Designing a minibinder against galactoside O-acetyltransferase

The binder covers a stretch of strands and loops near the N-terminus of the target sequence from galactoside O-acetyltransferase. All structures and binding effects described here are computed, not measured.

Target sequence: MNILKRLLKMKGNTPTVVYTSGGFNGKLIGKPDQIGDFSVINYGGDVIIGKNVKIGYGVIIISASTITGTDSSKYIKNPVKIGDNVEIGSNATVLPGVTIGDNATVGAGAVVTEDVPPNSVVVGVPAKVVKWKNKSES

Starting binder: SEKEYIARQAEIIEELIRFHMPDASEEQIEKVKEGVRSGAKKITGTNDKGDTVEVTNSNGNYTIVFDKR

Predicted structure:
Amino acid sequence: MNILKRLLKMKGNTPTVVYTSGGFNGKLIGKPDQIGDFSVINYGGDVIIGKNVKIGYGVIIISASTITGTDSSKYIKNPVKIGDNVEIGSNATVLPGVTIGDNATVGAGAVVTEDVPPNSVVVGVPAKVVKWKNKSES
Amino acid sequence: SEKEYIARQAEIIEELIRFHMPDASEEQIEKVKEGVRSGAKKITGTNDKGDTVEVTNSNGNYTIVFDKR
Repeated sequence: MNILKRLLKMKGNTPTVVYTSGGFNGKLIGKPDQIGDFSVINYGGDVIIGKNVKIGYGVIIISASTITGTDSSKYIKNPVKIGDNVEIGSNATVLPGVTIGDNATVGAGAVVTEDVPPNSVVVGVPAKVVKWKNKSES
Repeated sequence: SEKEYIARQAEIIEELIRFHMPDASEEQIEKVKEGVRSGAKKITGTNDKGDTVEVTNSNGNYTIVFDKR
């Protein structure tokens, strides 16, 4: 058996973009202007995408999932809302129920567990605001 | 309802095809949508450039994969 050949075959169709309902009755409204390979959008809990959104490589957006807890029948189904002019860095993860405000930037590798304010830059795990994009000072 | 859910998936898939495969014909898009409506477990589409879309339905779990040539 050739293990390398099997691994390459599994990867032969993986440099792709994946959208999944996750078996839930969700909506995908809007589309990004750019989305990099290896990215996945789980829209089972609703995903709403504004205008001028750029999504990097390997980004995972989750709006519905099974949670680990005391009740194995529990599901999380919470909308992910992405505002206008948002940039999401490569390898970032966005969890269910997060709203990313207009003009926000999510740094590469960030894990977004809570809402991201408009006009902010968040980084890290969990993602925290590290900068504000205030351009209207006059 | 299940019928409403399936119809929603067909519309989502159409919009995704138009975004990822803008050269897809209306005829190709309708064939994919009809496959979804009919409950097909796997539907593939290809444009003239060799880009592909693959739709799988595993017990109501839809997965849509776009692959560029």

The binder's third strand pairs with the target's backbone at Val17, Tyr19 and Ser21, while its first helix lies across the target's Tyr19, Leu28 and Tyr43. Each variant carries replacements in the binder and is compared with the incumbent, the best design so far, initially the starting binder.

What do Q9M, G60D and V65F do to the interaction with the target?

Prediction: They loosen it greatly, leaving no reliable bound structure. Binder Gln9 hydrogen-bonds to target Tyr43, a bond methionine is poorly suited to keep. The other replacements add charge to a loop near target Gly23 and bulk beside target Thr16 and Val18, so any could be responsible.

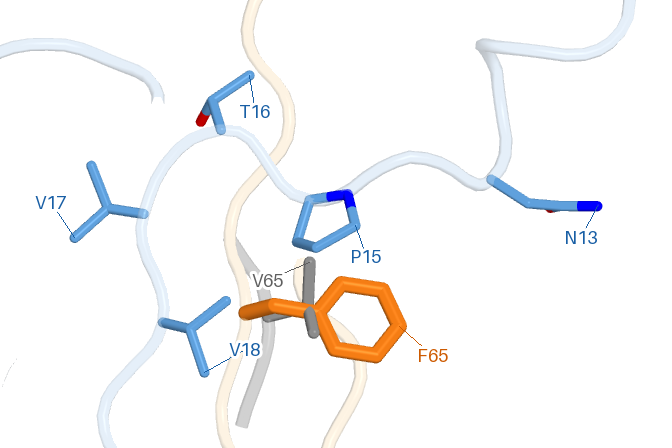
V65F near target Thr16 and Val18, with the old side chain gray, the new one orange and target residues blue. These views use one predicted model apiece and draw its polar contacts as dashes; the text goes by what most predictions agree on, which may be fewer bonds.

Do Y5Q, F19E and Y62N bring about stronger binding than the incumbent's?

Prediction: No, binding weakens sharply, and the binder cannot be placed with confidence. Three aromatic rings go at once. Binder Tyr5 rests on target Phe24 and Asn25, and binder Phe19 on target Lys31, Pro32, Asp33 and Ile35; polar substitutes plausibly cover these patches poorly. Binder Tyr62 bonds through its backbone.

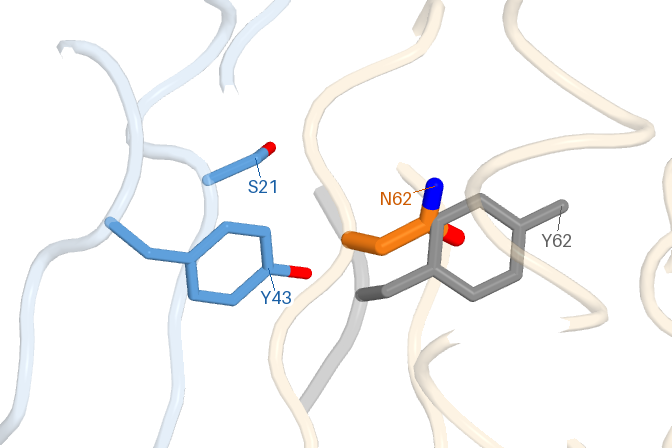
Y62N with target Ser21 and Tyr43.

Suppose Y5W, L16D and F19H were introduced. What would happen to binding?

Prediction: It would probably weaken greatly, with no dependable complex. Binder Leu16 lies against target Tyr19 and Leu28, where burying aspartate's charge should be costly. Tryptophan also gives up binder Tyr5's hydroxyl, and histidine is more polar than binder Phe19.

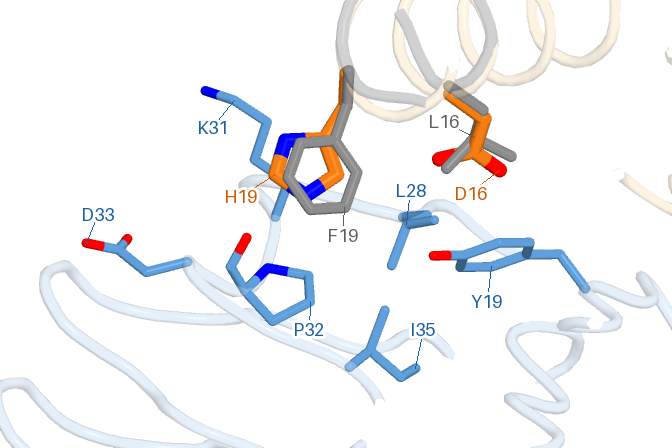
F19H and L16D, overlaid on the earlier pose, with target Tyr19, Leu28, Pro32 and Ile35.

What do L16F, F19P and G60L do to the interaction?

Prediction: They loosen it severely, and the binding arrangement becomes uncertain. Phenylalanine may crowd target Tyr19 and Leu28, while proline removes the aromatic ring covering target Pro32 and Ile35 and may distort the helix. Leucine could also restrict the binder's glycine loop.

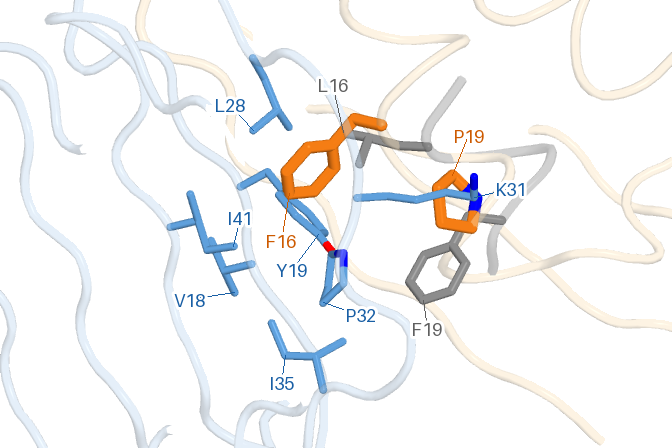
L16F and F19P, overlaid on the earlier pose, with target Tyr19, Leu28, Pro32 and Ile35.

Do L16Q, Y62F and V65I strengthen binding?

Prediction: No, it falls steeply, and no credible complex emerges. Y62F and V65I are conservative changes in the pairing strand. Glutamine puts a polar amide against target Tyr19 and Leu28, making it a plausible but unproven cause.

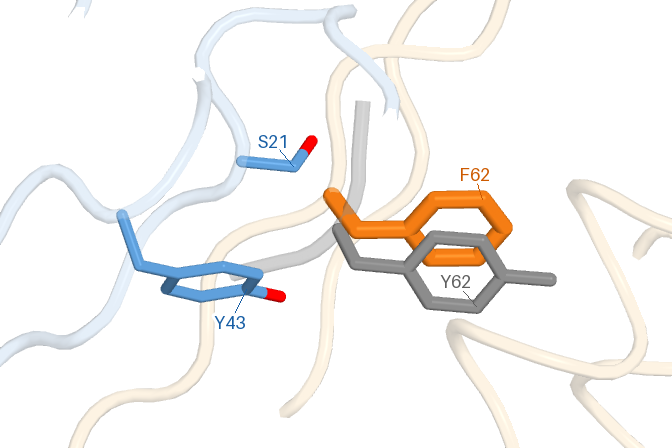
Y62F with target Ser21 and Tyr43.

Suppose the binder carried Y5F, H20E and F66V. How would it bind?

Prediction: Probably far more weakly, with its position unresolved. Binder Tyr5 hydrogen-bonds to target Ser21, which phenylalanine's side chain cannot do. Binder His20 and Phe66 both contact target Tyr19, histidine with a hydrogen bond too, so removing both rings may leave that tyrosine poorly covered.

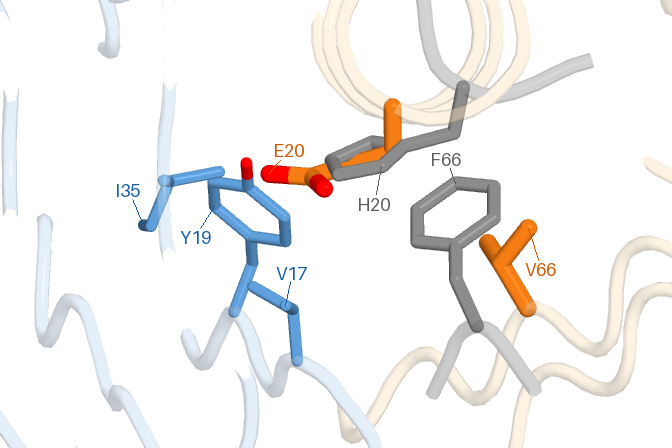
F66V and H20E, overlaid on the earlier pose, with target Val17, Tyr19 and Ile35.

What do H20Y, N61G and I64V do to the interaction?

Prediction: They loosen it markedly, and no trustworthy placement remains. Binder Asn61 hydrogen-bonds to target Thr20 and the backbone of Gly22 and Gly23, and glycine has no side chain to do so. Tyrosine may be too large for binder His20's site, while valine offers target Tyr19 and Tyr43 less surface.

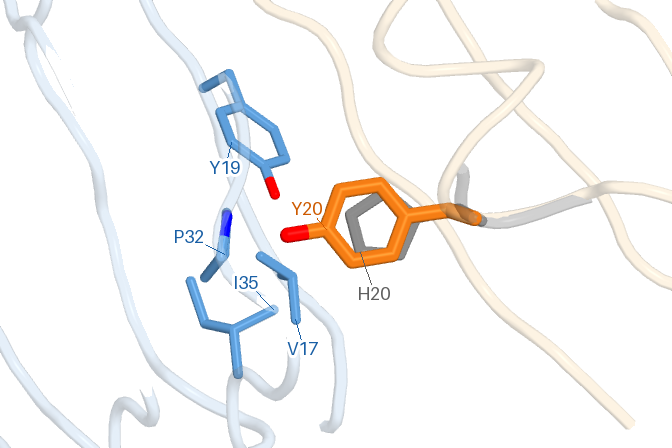
H20Y, overlaid on the earlier pose, with target Val17, Tyr19, Pro32 and Ile35.

Do A7E, Y62F and R69N bring about stronger binding?

Prediction: Yes, much stronger, and this variant becomes the incumbent. Binder Phe62 keeps the backbone bonds to target Thr20 and Ser21, and binder Glu7 makes no lasting contact. The binder's tail now engages: Asn69 touches target Met1, Asp67 forms salt bridges with target Lys5 and Lys9, and Lys68 bonds to target Lys5 through its backbone. Binder Ile64 loses target Tyr43. Removing arginine may ease repulsion from those lysines, though no replacement is isolated.

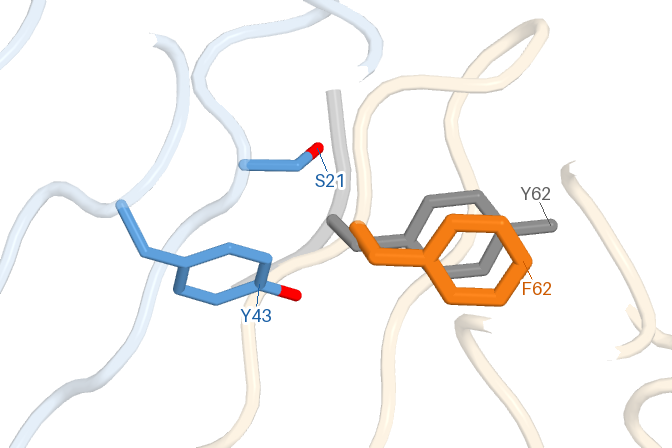
Y62F beside target Ser21 and Tyr43.

Suppose G60A, T63Q and F66L were added. What would happen to binding?

Prediction: It would probably weaken greatly, with no well-defined complex. Binder Thr63 hydrogen-bonds to target Thr20, and binder Phe66 lies against target Tyr19. Leucine may fit less well than a flat ring, and alanine could strain the loop.

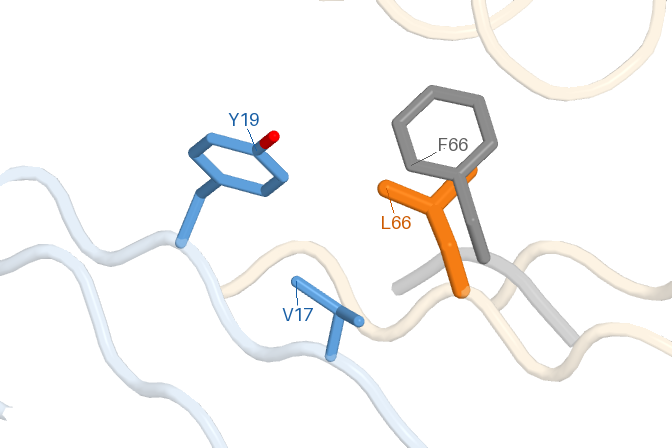
F66L with target Val17 and Tyr19.

What do E15D, I64Y and F66Y do to the interaction?

Prediction: They loosen it. Both tyrosines keep their backbone pairing, but binder Tyr66 loses the side-chain contact with target Tyr19, and binder Asp15 no longer grazes target Lys31. Binder Phe19 also loses target Asp33 and Ile35, and binder His20 loses target Val17, suggesting that the bulkier strand displaces the helix.

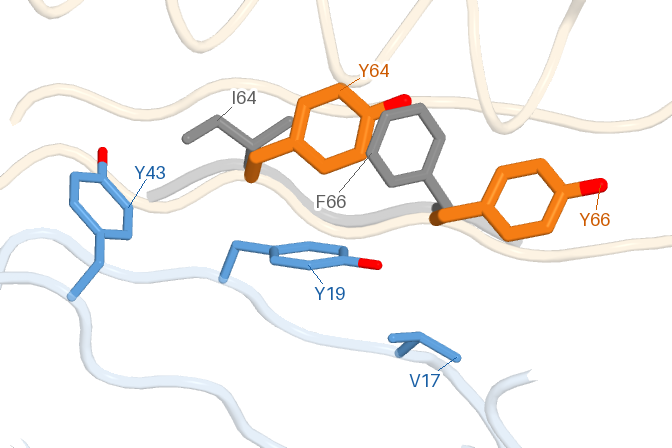
I64Y and F66Y with target Val17, Tyr19 and Tyr43.

Do F19K, H20I and F62Y improve on the incumbent's binding?

Prediction: No, binding weakens drastically, and the docking becomes unreliable. F62Y restores the starting residue, so suspicion falls more on the helix. Lysine brings positive charge near target Lys31, and isoleucine cannot keep binder His20's hydrogen bond to target Tyr19.

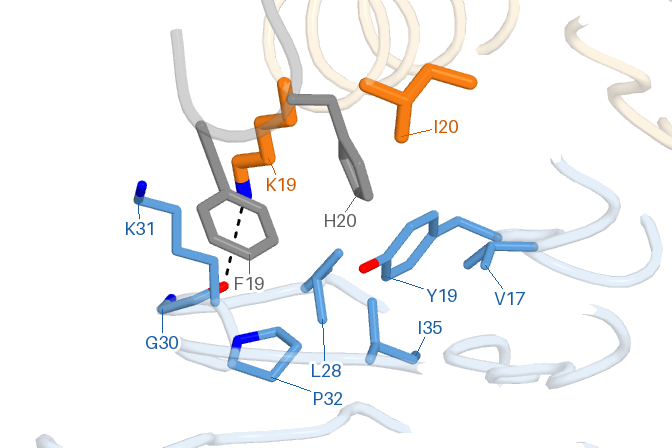
F19K and H20I with target Val17, Tyr19, Lys31, Pro32 and Ile35.

Suppose R8L, I12M and N69K were introduced. How would binding respond?

Prediction: It would probably drop sharply, leaving the bound arrangement in doubt. Binder Arg8 touches target Lys27, and binder Ile12 sits against target Lys27, Leu28 and Tyr43, where flexible methionine may fit less snugly. Lysine also returns positive charge to the tail, possibly repelling the target's lysines.

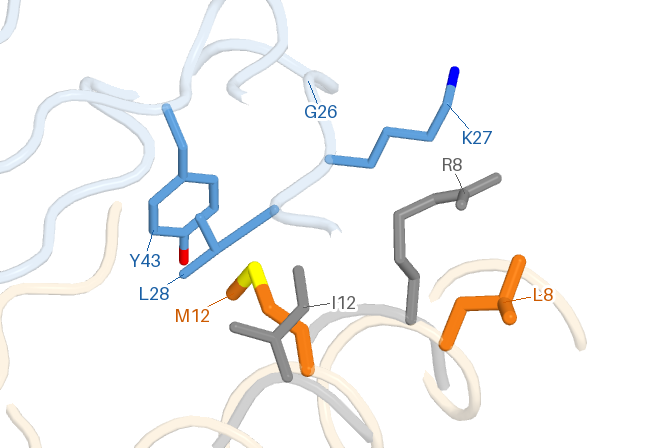
I12M and R8L, overlaid on the earlier pose, with target Lys27, Leu28 and Tyr43.

What do S38A, N57Y and D67F do to the interaction?

Prediction: They tighten it, and the variant becomes the incumbent. Binder Phe67 trades aspartate's salt bridges and Thr16 contact for a seat on target Asn13, Thr14 and Pro15. Binder Gly50 gains a backbone bond to target Asn13, although binder Thr63 loses its bond to target Thr20. A ring against proline is a plausible benefit, but binder Ala38 and Tyr57, neither in steady contact with the target, may help indirectly.

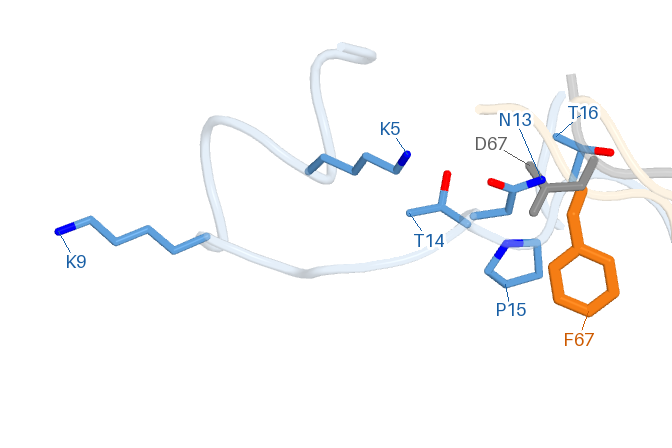
D67F with target Lys5, Lys9, Asn13, Thr14 and Pro15.

Do R8E, L16P and D51N bring about stronger binding?

Prediction: No, binding weakens. Binder Glu8 forms a salt bridge with target Lys27 but gives up arginine's hydrogen bonds to target Asn25, perhaps a poor exchange. Binder Pro16 keeps target Tyr19, yet both it and binder Ile12 lose target Leu28. Target Asn13 loses its light contact with binder position 51 and its bond to binder Gly50.

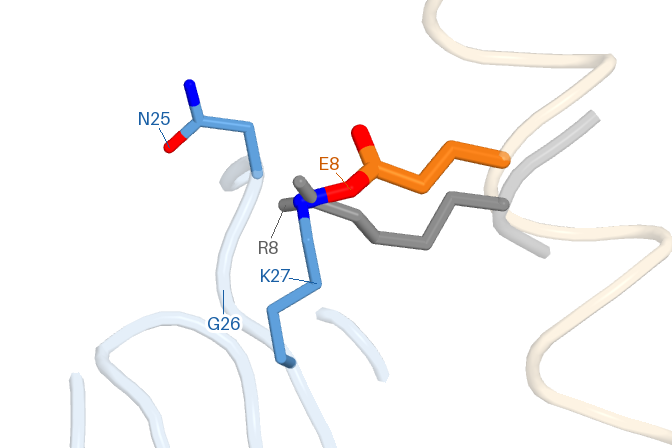
R8E with target Asn25, Gly26 and Lys27.

Suppose Y5E, H20F and F62L were introduced. What would happen to binding?

Prediction: It would probably weaken greatly, with no convincing bound structure. Glutamate removes the ring that binder Tyr5 lays on target Ser21, Phe24 and Asn25, and phenylalanine cannot reproduce binder His20's hydrogen bond to target Tyr19. Leucine could keep the backbone bonds of binder Phe62, so the helix replacements seem likelier causes.

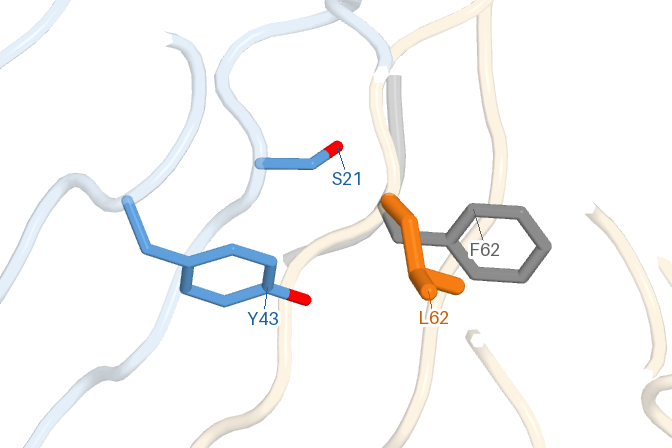
F62L with target Ser21 and Tyr43.

What do L16P, E27S and Q28E do to the interaction?

Prediction: They tighten it, and the variant becomes the incumbent. Binder Pro16 again keeps target Tyr19 and loses target Leu28, while binder Ser27 and Glu28, in the second helix, have no steady target contact. Binder Glu15 gains a salt bridge with target Lys31, and binder Tyr5 reaches target Gly23. Proline may shift the helix slightly, though the contacts do not settle the cause. Its tolerance here suggests that R8E or D51N accounts for the earlier loss.

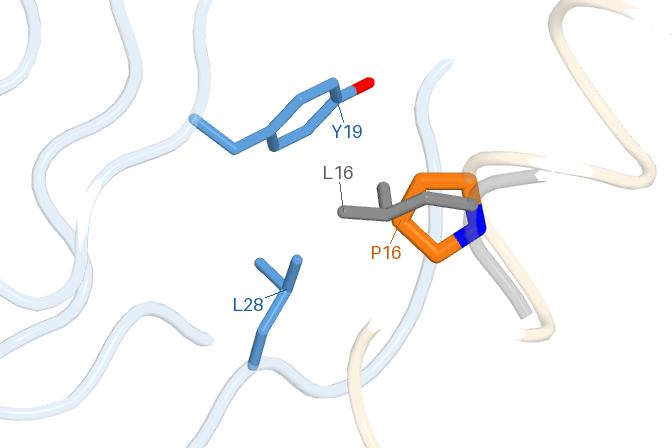
L16P with target Tyr19 and Leu28.

This last incumbent is the best design overall, with a confidently modelled interface and much stronger predicted binding than the starting binder. It carries A7E, L16P, E27S, Q28E, S38A, N57Y, Y62F, D67F and R69N.

Final binder: SEKEYIERQAEIIEEPIRFHMPDASESEIEKVKEGVRAGAKKITGTNDKGDTVEVTYSNGNFTIVFFKN

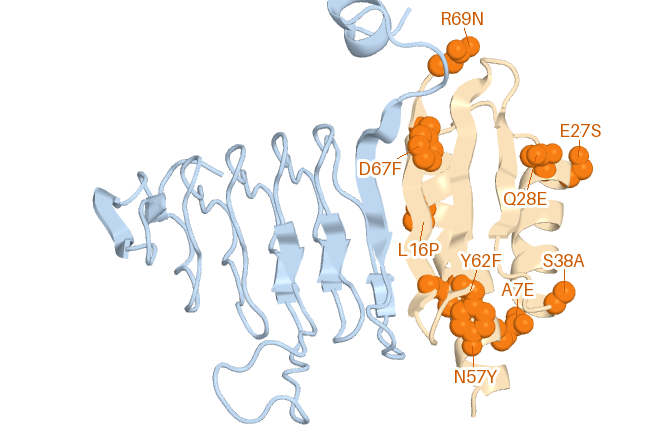
The whole final complex, with the target pale blue, the binder pale orange and side chains that differ from the start as orange spheres.

The predictions favor a binder strand paired along target Thr14 to Ser21, with Asn61 bonding to the neighboring loop, Ile64 and Phe66 against target Tyr19, compact Val65 on target Val18 and Phe67 on target Pro15. On the binder's helix, they favor Tyr5 for its ring and hydroxyl, Arg8 and Gln9 for hydrogen bonds to target Asn25 and Tyr43, and Glu15 opposite target Lys31. Nonpolar Ile12, Pro16 or Leu16, and Phe19 cover target Leu28, Tyr19 and Pro32 respectively, while binder His20 both touches and bonds to target Tyr19.

Because replacements always come in groups, the cautions are inferences. The predictions disfavor polar or charged side chains at binder positions 16 and 19, replacing Tyr5, His20 or Phe66, and positive charge at position 69 near the target's lysines.